# Tuning a nanobody against a DNA polymerase

The target is a DNA-directed DNA polymerase from Candidatus Thermokryptus mobilis, possibly just one domain of it.

Target sequence: MILTMLTRYFTMLWKLYELKKVESDPKKLANSLQISQYHIKEYLYHLSKFKEAEIKNAFKYLIEADELIKTSPVDEKVVLSQMIYKIIAGGV

Starting nanobody, numbered sequentially like the target: QVQLVESGGGSVQAGGSLRLSCAASGSNFIILGTGWYRQAPGKQRELVAAILGDGRTHYADFVKGRFTISRDNAKNTVYLQMNSLKPEDTAVYYCKALFLIPGSRPGVFLYWGQGTQVTVSS

Modelled complex:
Amino acid sequence: MILTMLTRYFTMLWKLYELKKVESDPKKLANSLQISQYHIKEYLYHLSKFKEAEIKNAFKYLIEADELIKTSPVDEKVVLSQMIYKIIAGGV
Amino acid sequence: QVQLVESGGGSVQAGGSLRLSCAASGSNFIILGTGWYRQAPGKQRELVAAILGDGRTHYADFVKGRFTISRDNAKNTVYLQMNSLKPEDTAVYYCKALFLIPGSRPGVFLYWGQGTQVTVSS
Repeated sequence: MILTMLTRYFTMLWKLYELKKVESDPKKLANSLQISQYHIKEYLYHLSKFKEAEIKNAFKYLIEADELIKTSPVDEKVVLSQMIYKIIAGGV
Repeated sequence: QVQLVESGGGSVQAGGSLRLSCAASGSNFIILGTGWYRQAPGKQRELVAAILGDGRTHYADFVKGRFTISRDNAKNTVYLQMNSLKPEDTAVYYCKALFLIPGSRPGVFLYWGQGTQVTVSS
């Protein structure tokens, strides 16, 4: 499910963002997140492309989409499409 | 391994046109959406246009009517046709795409290209 995968992606970015404040060694970061050395390099690359606010805004869009799907008689495809747009457009 | 490669940038006179390409390379992925951004010196990155996997398009107010985003699914390429270019359109243009990557650890990820320079002279 796209919503779950996006939530996992931004959760990992946020955890890494916080850990980097006190740890700079990629090997130790990978151990803390319980992921491989290959995957930590990928997440560090991805993190370098985001401002803090963009990660926080992505969580906002994910929560809004989840709430709409669970509480409203809406077309799930339309809600997810709008969420994807907001994530791609980035928060200011 | 997936990559986004921009092309089509260059120098053009005001009033001219350019077509930018954003080609996704690699195998075994689905593109959920693609956006074009630009960044002028000393400015923040800003969205120019986006096209989603369902074909819906979005445009920033400042470029609406002059630029057109389109997609060729057979080539995994997204285009930005830029017409009536102005000096204020001078910037590095980046594409960004949301990928669904299958495998033993399937996931959804954002990837950026390296950028292509567009220079519009008066």

All structures and binding outcomes here are computed predictions, not measurements.

## 1. F109P

Could F109P, in the binder's CDR3, cost it some of its grip on the target?

Result: Yes, the predicted grip loosens. F109 rests against the target's Y9 and H46, which proline only grazes. Proline's small ring and constrained backbone are probably a poor substitute for an aromatic side chain here. The starting design remains the baseline.

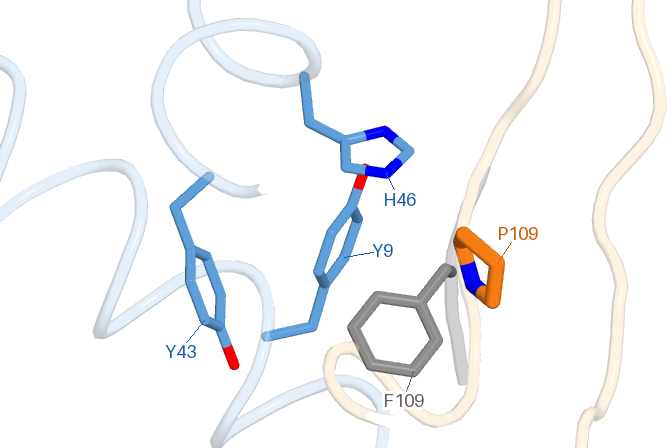
F109P near the target's Y9, Y43 and H46, with the old side chain in gray, the new one in orange and target residues in blue. The close-ups each come from a single predicted structure, whose polar contacts are dashed; the description keeps to bonds found in a majority of the models.

## 2. L110G

I'm tempted to drop L110G from the panel. Would that mean missing a better binder?

Result: No, drop it; predicted binding declines sharply. In CDR3, L110 leans on the target's F50 while its backbone hydrogen-bonds to the target's Y9 and H46. Glycine keeps only the Y9 bond. Removing the hydrophobic side chain likely leaves a gap and lets the backbone wander.

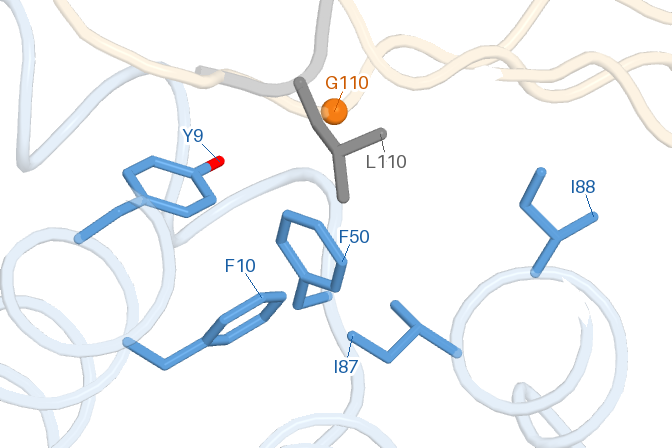
L110G with the target's Y9, F10, F50, I87 and I88.

## 3. K96Y

With K96Y, would the binder hold the target more firmly?

Result: No, less firmly, according to the prediction. K96 in CDR3 hydrogen-bonds to the backbone of the target's I88, near the end of a helix, where free carbonyls suit a positive charge. Tyrosine touches I88 but makes no such bond. The binder also settles differently, and its framework residue Y37 loses hydrogen bonds to the target's I88 and A89 backbone.

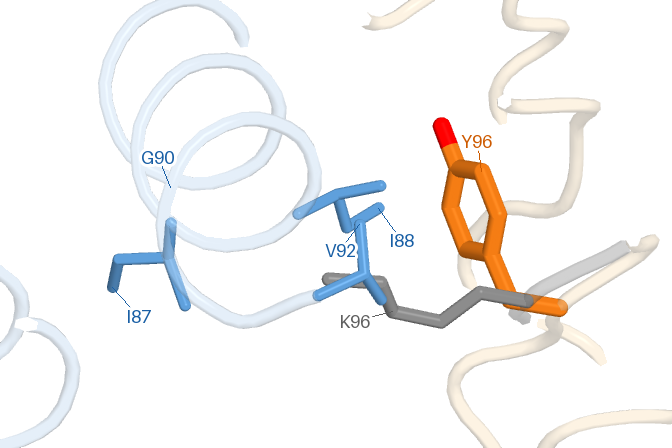
K96Y with the target's I87, I88, G90 and V92.

## 4. L32I

Is L32I expected to enhance affinity, reduce it or leave it alone?

Result: It is predicted to be affinity-neutral. This CDR1 side chain switches from the target's I2 to its I84. Meanwhile, the binder's V108 picks up I2 and its L98 lets go of I84. The same hydrophobic surface stays covered, which may explain the tie. The baseline keeps leucine.

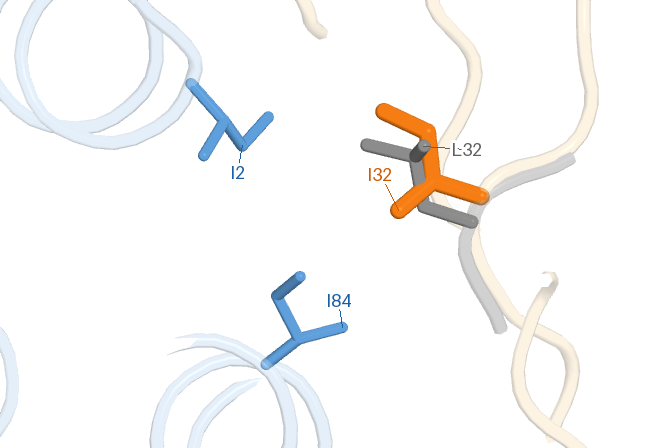
L32I with the target's I2 and I84.

## 5. H58Y

What's your view: does H58Y push affinity up or down?

Result: Neither direction, the prediction suggests. H58 in CDR2 lies against the target's Y85, and tyrosine does the same, so one flat ring seems as good as the other. New contacts elsewhere, including those from the binder's Y37 and R45 to the target's V92, bring no clear benefit. Histidine stays.

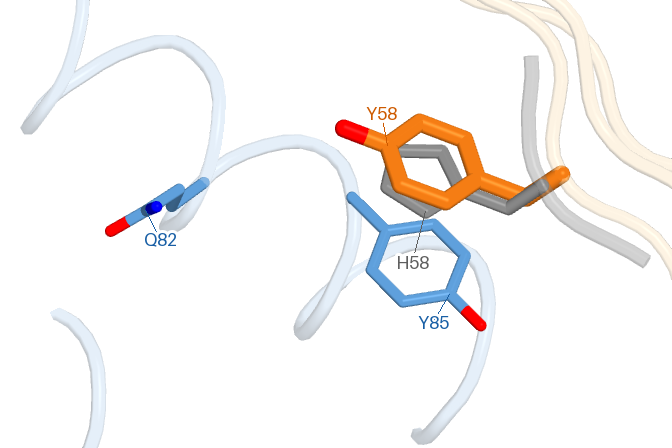
H58Y with the target's Q82 and Y85.

## 6. G33I

Is binding lost with G33I?

Result: Yes, predicted binding falls steeply. G33 in CDR1 only brushes the target's I88, whereas isoleucine reaches I84, Y85 and I88. That sounds attractive, but the binder's L47, D54 and L98 lose their contacts with the target's A89, S81 and I88, respectively. The added bulk probably wedges into a space that was already snug.

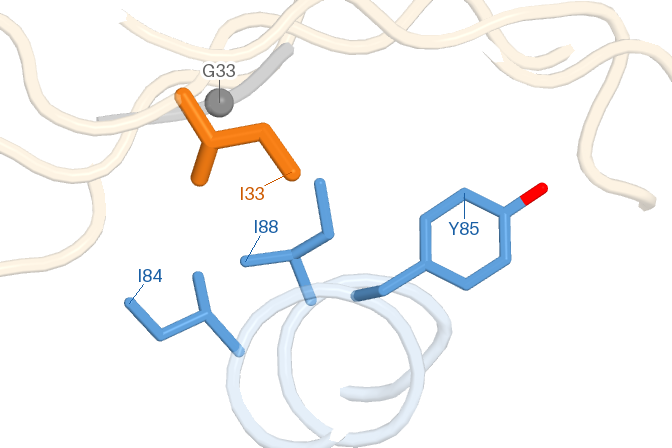
G33I with the target's I84, Y85 and I88.

## 7. R105K

Could R105K weaken the binder's hold?

Result: No, the modelled hold stays about as before. R105 in CDR3 rests on the target's H39 and hydrogen-bonds to it. Lysine keeps the positive charge but leaves H39, making only a glancing contact with the target's R8. The H39 interaction therefore looks dispensable, though the baseline retains arginine.

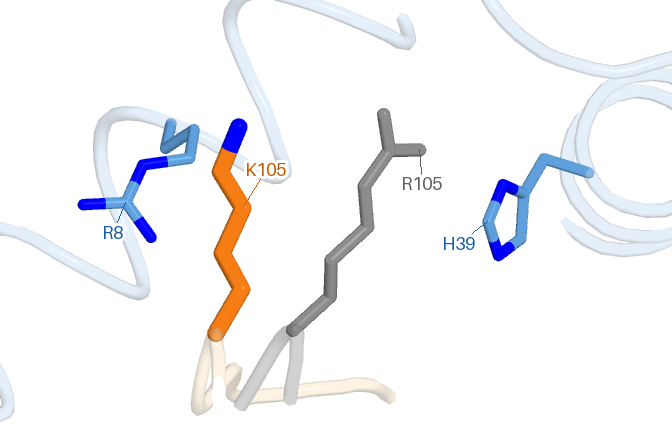
R105K with the target's R8 and H39.

## 8. F109Y

Would skipping F109Y mean missing a better binder?

Result: No, it is predicted to bind about the same. Tyrosine keeps this CDR3 position against the target's Y9, although the contact with H46 drops away. Taken with the proline mutation, this suggests that an aromatic ring beside Y9 is what counts, and that a hydroxyl adds little. Phenylalanine stays.

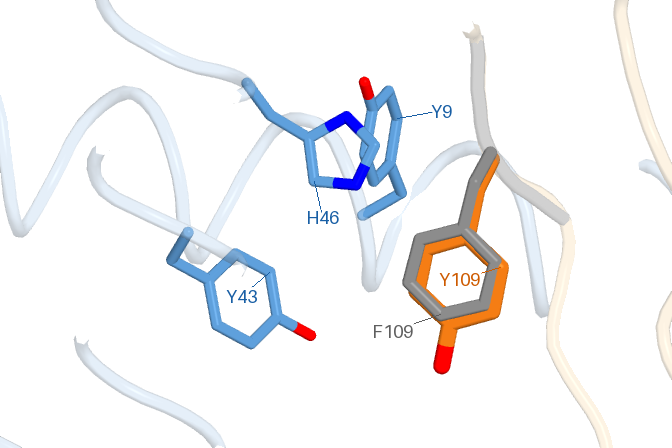
F109Y with the target's Y9, Y43 and H46.

## 9. V108I

Would the binder hold on more firmly with V108I?

Result: Yes, the predicted hold is firmer. V108 in CDR3 sits against the target's M5 and L6, and isoleucine keeps both while extending to I2. Its extra carbon plausibly fills out this hydrophobic patch on the target's first helix.

Nearby, the binder's P106 settles against the target's R8 and Y9, and the backbone of its R105 gains a hydrogen bond to the target's Y43. The V108I design becomes the baseline.

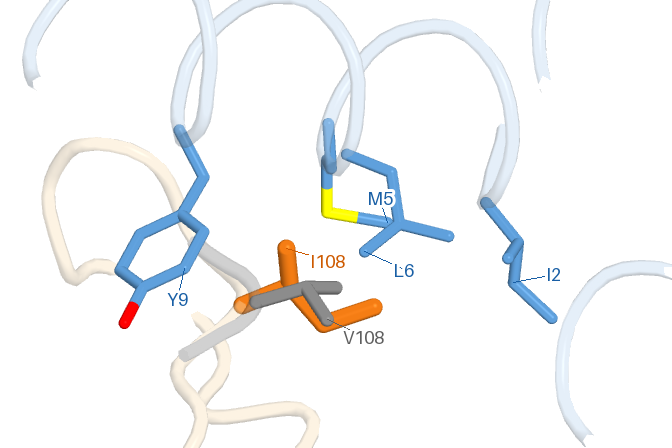
V108I with the target's I2, M5, L6 and Y9.

## 10. H58L

How would you categorise H58L: affinity-enhancing, affinity-reducing or neutral?

Result: Affinity-reducing, in the prediction. Leucine still touches the target's Y85 from CDR2, so the contacts alone don't explain the drop. Since tyrosine is tolerated here and leucine fares worse, a flat ring may fit against Y85 better than a branched aliphatic group.

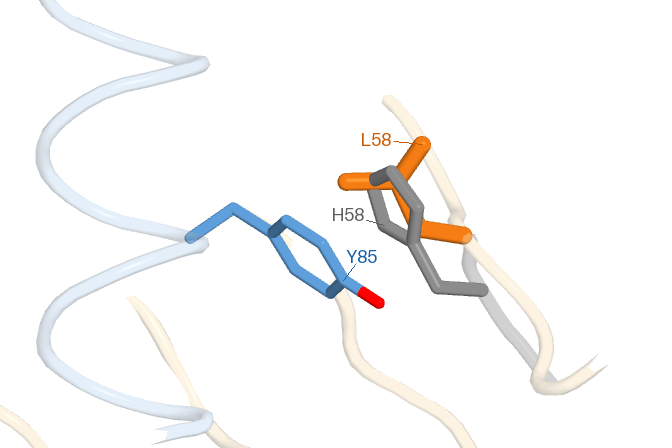
H58L with the target's Y85.

## 11. G107A

Do you expect G107A to move affinity up or down?

Result: Down, and by a large predicted margin. G107 in CDR3 just skims the target's M5, and alanine finds no lasting contact. The neighbouring R105 and P106 lose their backbone hydrogen bonds to the target's Y43 and R8. The size of the drop may reflect loop shape more than those bonds, since glycine can adopt backbone angles that strain alanine.

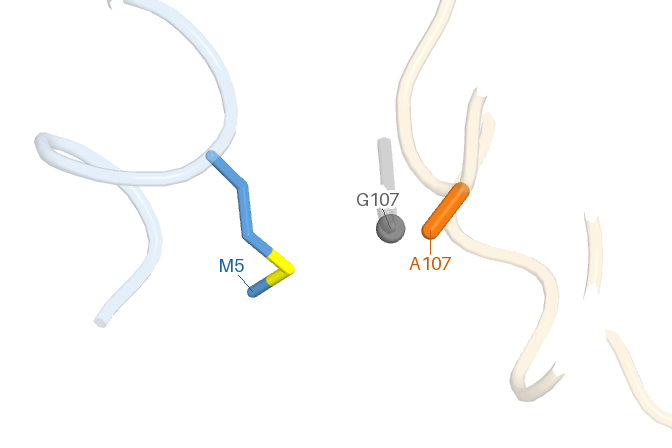
G107A with the target's M5.

## 12. Y111T

Does binding suffer with Y111T?

Result: Yes, computed binding declines. Y111 in CDR3 hydrogen-bonds to the target's E42 and lies against its H46. Threonine makes no consistent contact, probably because it is too short to reach that helix. The binder's R105 also loses its bond to the target's Y43, and its P106 parts from the target's R8.

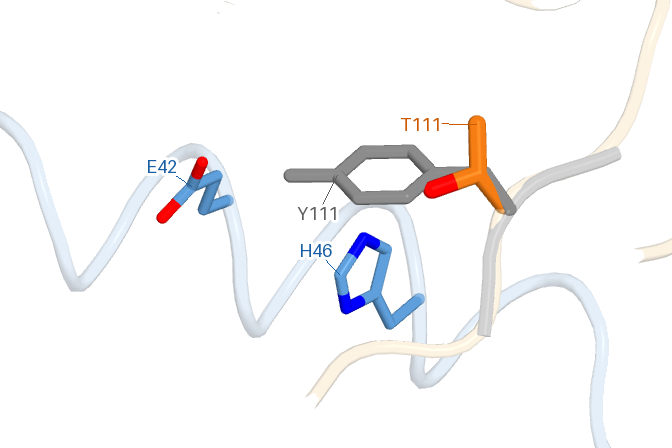
Y111T with the target's E42 and H46.

## 13. G33L

Could G33L cost the binder some of its grip?

Result: Yes, the predicted grip loosens greatly. With leucine replacing the CDR1 glycine beside the target's I88, no reliable binding arrangement emerges, so there are no new contacts to interpret. Isoleucine also fares badly here, which points to a lack of room for bulky side chains.

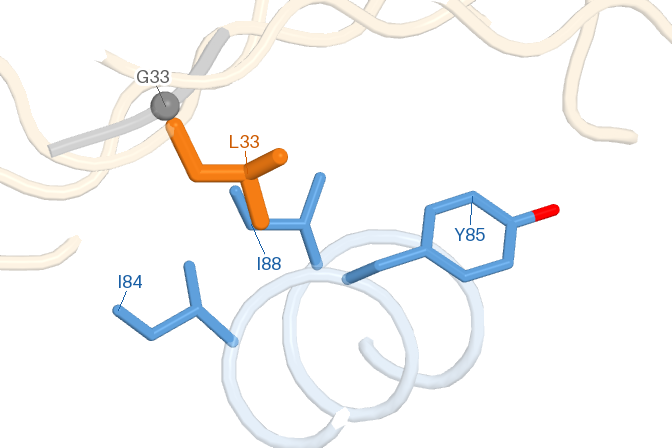
G33L laid onto the baseline's pose, with the target's I84, Y85 and I88.

## 14. P106T

If I leave P106T off the panel, am I passing up a better binder?

Result: No, leave it off; predicted binding is weaker. In the baseline, this CDR3 proline nestles against the target's R8 and Y9, and its backbone hydrogen-bonds to R8. Threonine gives up these contacts and only grazes the target's M5 and Y43. Proline probably supplies both a compact nonpolar surface and stiffness that helps position the loop.

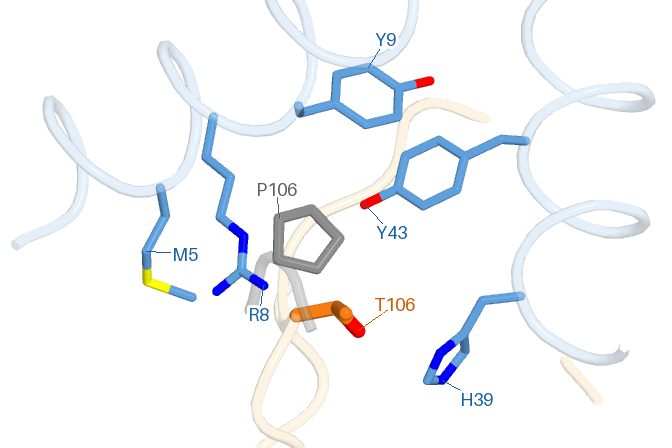
P106T with the target's M5, R8, Y9, H39 and Y43.

## 15. L110S

Would L110S give the binder a firmer hold?

Result: No, the predicted hold is far weaker. In the current baseline, CDR3's L110 contacts the target's Y9 and F50, and its backbone bonds to the target's H46. Serine retains only a faint touch on F50. Further away, the binder's L32 and Y37 lose the target's I2 and A89, respectively. Together with the glycine result, this suggests that the aromatic pocket needs a sizeable hydrophobic occupant.

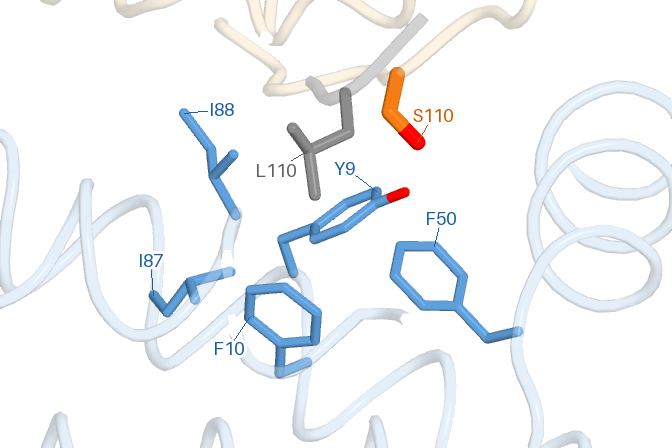
L110S with the target's Y9, F10, F50, I87 and I88.

## 16. G35N

Does G35N count as affinity-enhancing, affinity-reducing or neutral?

Result: Strongly affinity-reducing, by prediction. G35 in CDR1 makes only slight contact with the target's I88. Asparagine presses against I88 and hydrogen-bonds to its backbone, but the binder's L32 and L47 lose the target's I2 and A89, respectively. As at position 33, a side chain seems to crowd the interface, and the new bond doesn't make up for it.

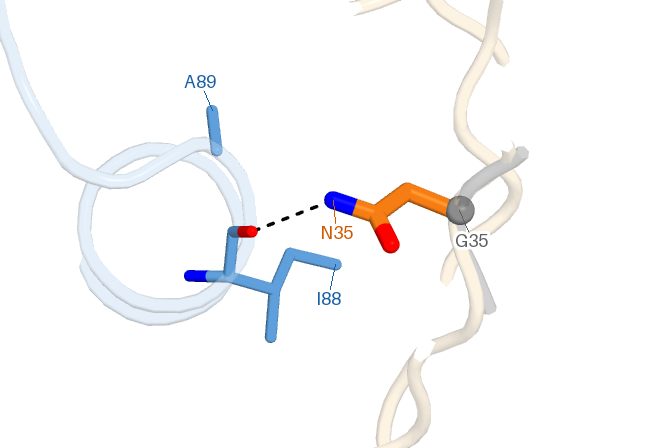
G35N with the target's I88 and A89.

## 17. Y111Q

I'd welcome your opinion: does Y111Q push affinity up or down?

Result: Up, the prediction says. Glutamine gives up this CDR3 tyrosine's contacts with the target's E42 and H46 and hydrogen-bonds to the target's Y45 instead. The binder's R105 also comes to rest against the target's H39.

The contacts from R105 and P106 to the target's Y43 and R8 disappear, just as with threonine, so those losses can't explain the opposite outcomes. The likelier difference is that glutamine is long and flexible enough to find a new polar partner. Y111Q joins the baseline.

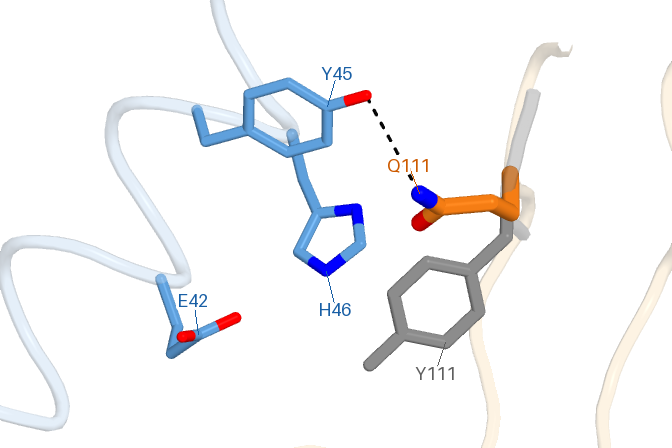
Y111Q with the target's E42, Y45 and H46.

## What this target wants

The best design overall is V108I/Y111Q. It is predicted to bind better than the starting nanobody, and its interface is modelled with confidence.

Final sequence: QVQLVESGGGSVQAGGSLRLSCAASGSNFIILGTGWYRQAPGKQRELVAAILGDGRTHYADFVKGRFTISRDNAKNTVYLQMNSLKPEDTAVYYCKALFLIPGSRPGIFLQWGQGTQVTVSS

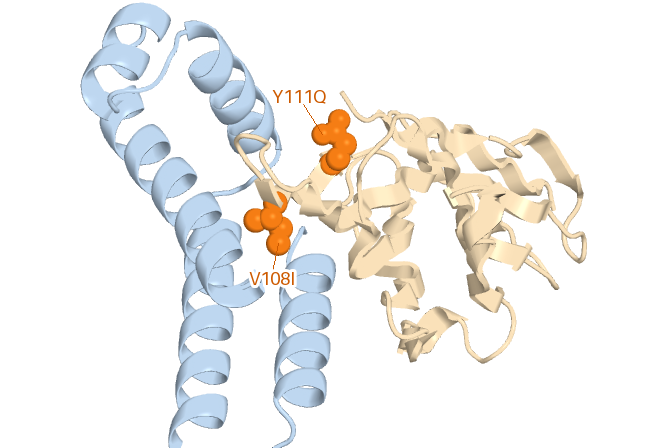
The final complex, with the target in pale blue, the binder in pale orange and the side chains changed by V108I/Y111Q as orange spheres.

The predictions favor a CDR3 that fits hydrophobic side chains against the target's helices. On the binder, that means isoleucine at 108 by the target's M5 and L6, an aromatic ring at 109 beside its Y9, and leucine at 110 against its F50. Proline at 106 and glycine at 107 appear to shape this loop. At 111, glutamine reaching the target's Y45 does best, while the shorter threonine falls behind tyrosine.

Around the target's last helix, the predictions favor a close fit. The binder's K96 and Y37 hydrogen-bond to the backbone near the helix end, and its position 58 prefers a ring against the target's Y85. The binder's L47, A50, L52 and L98 cover the target's Y85, I88 and their neighbours, though these binder positions are untested. Conservative swaps at 32 and 105 make little difference.

The predictions argue against adding bulk at the binder's glycines 33, 35 and 107, shrinking L110, putting proline at 109 or replacing K96 with tyrosine. Around the target's I88 in particular, they favor leaving room over adding a contact that displaces others.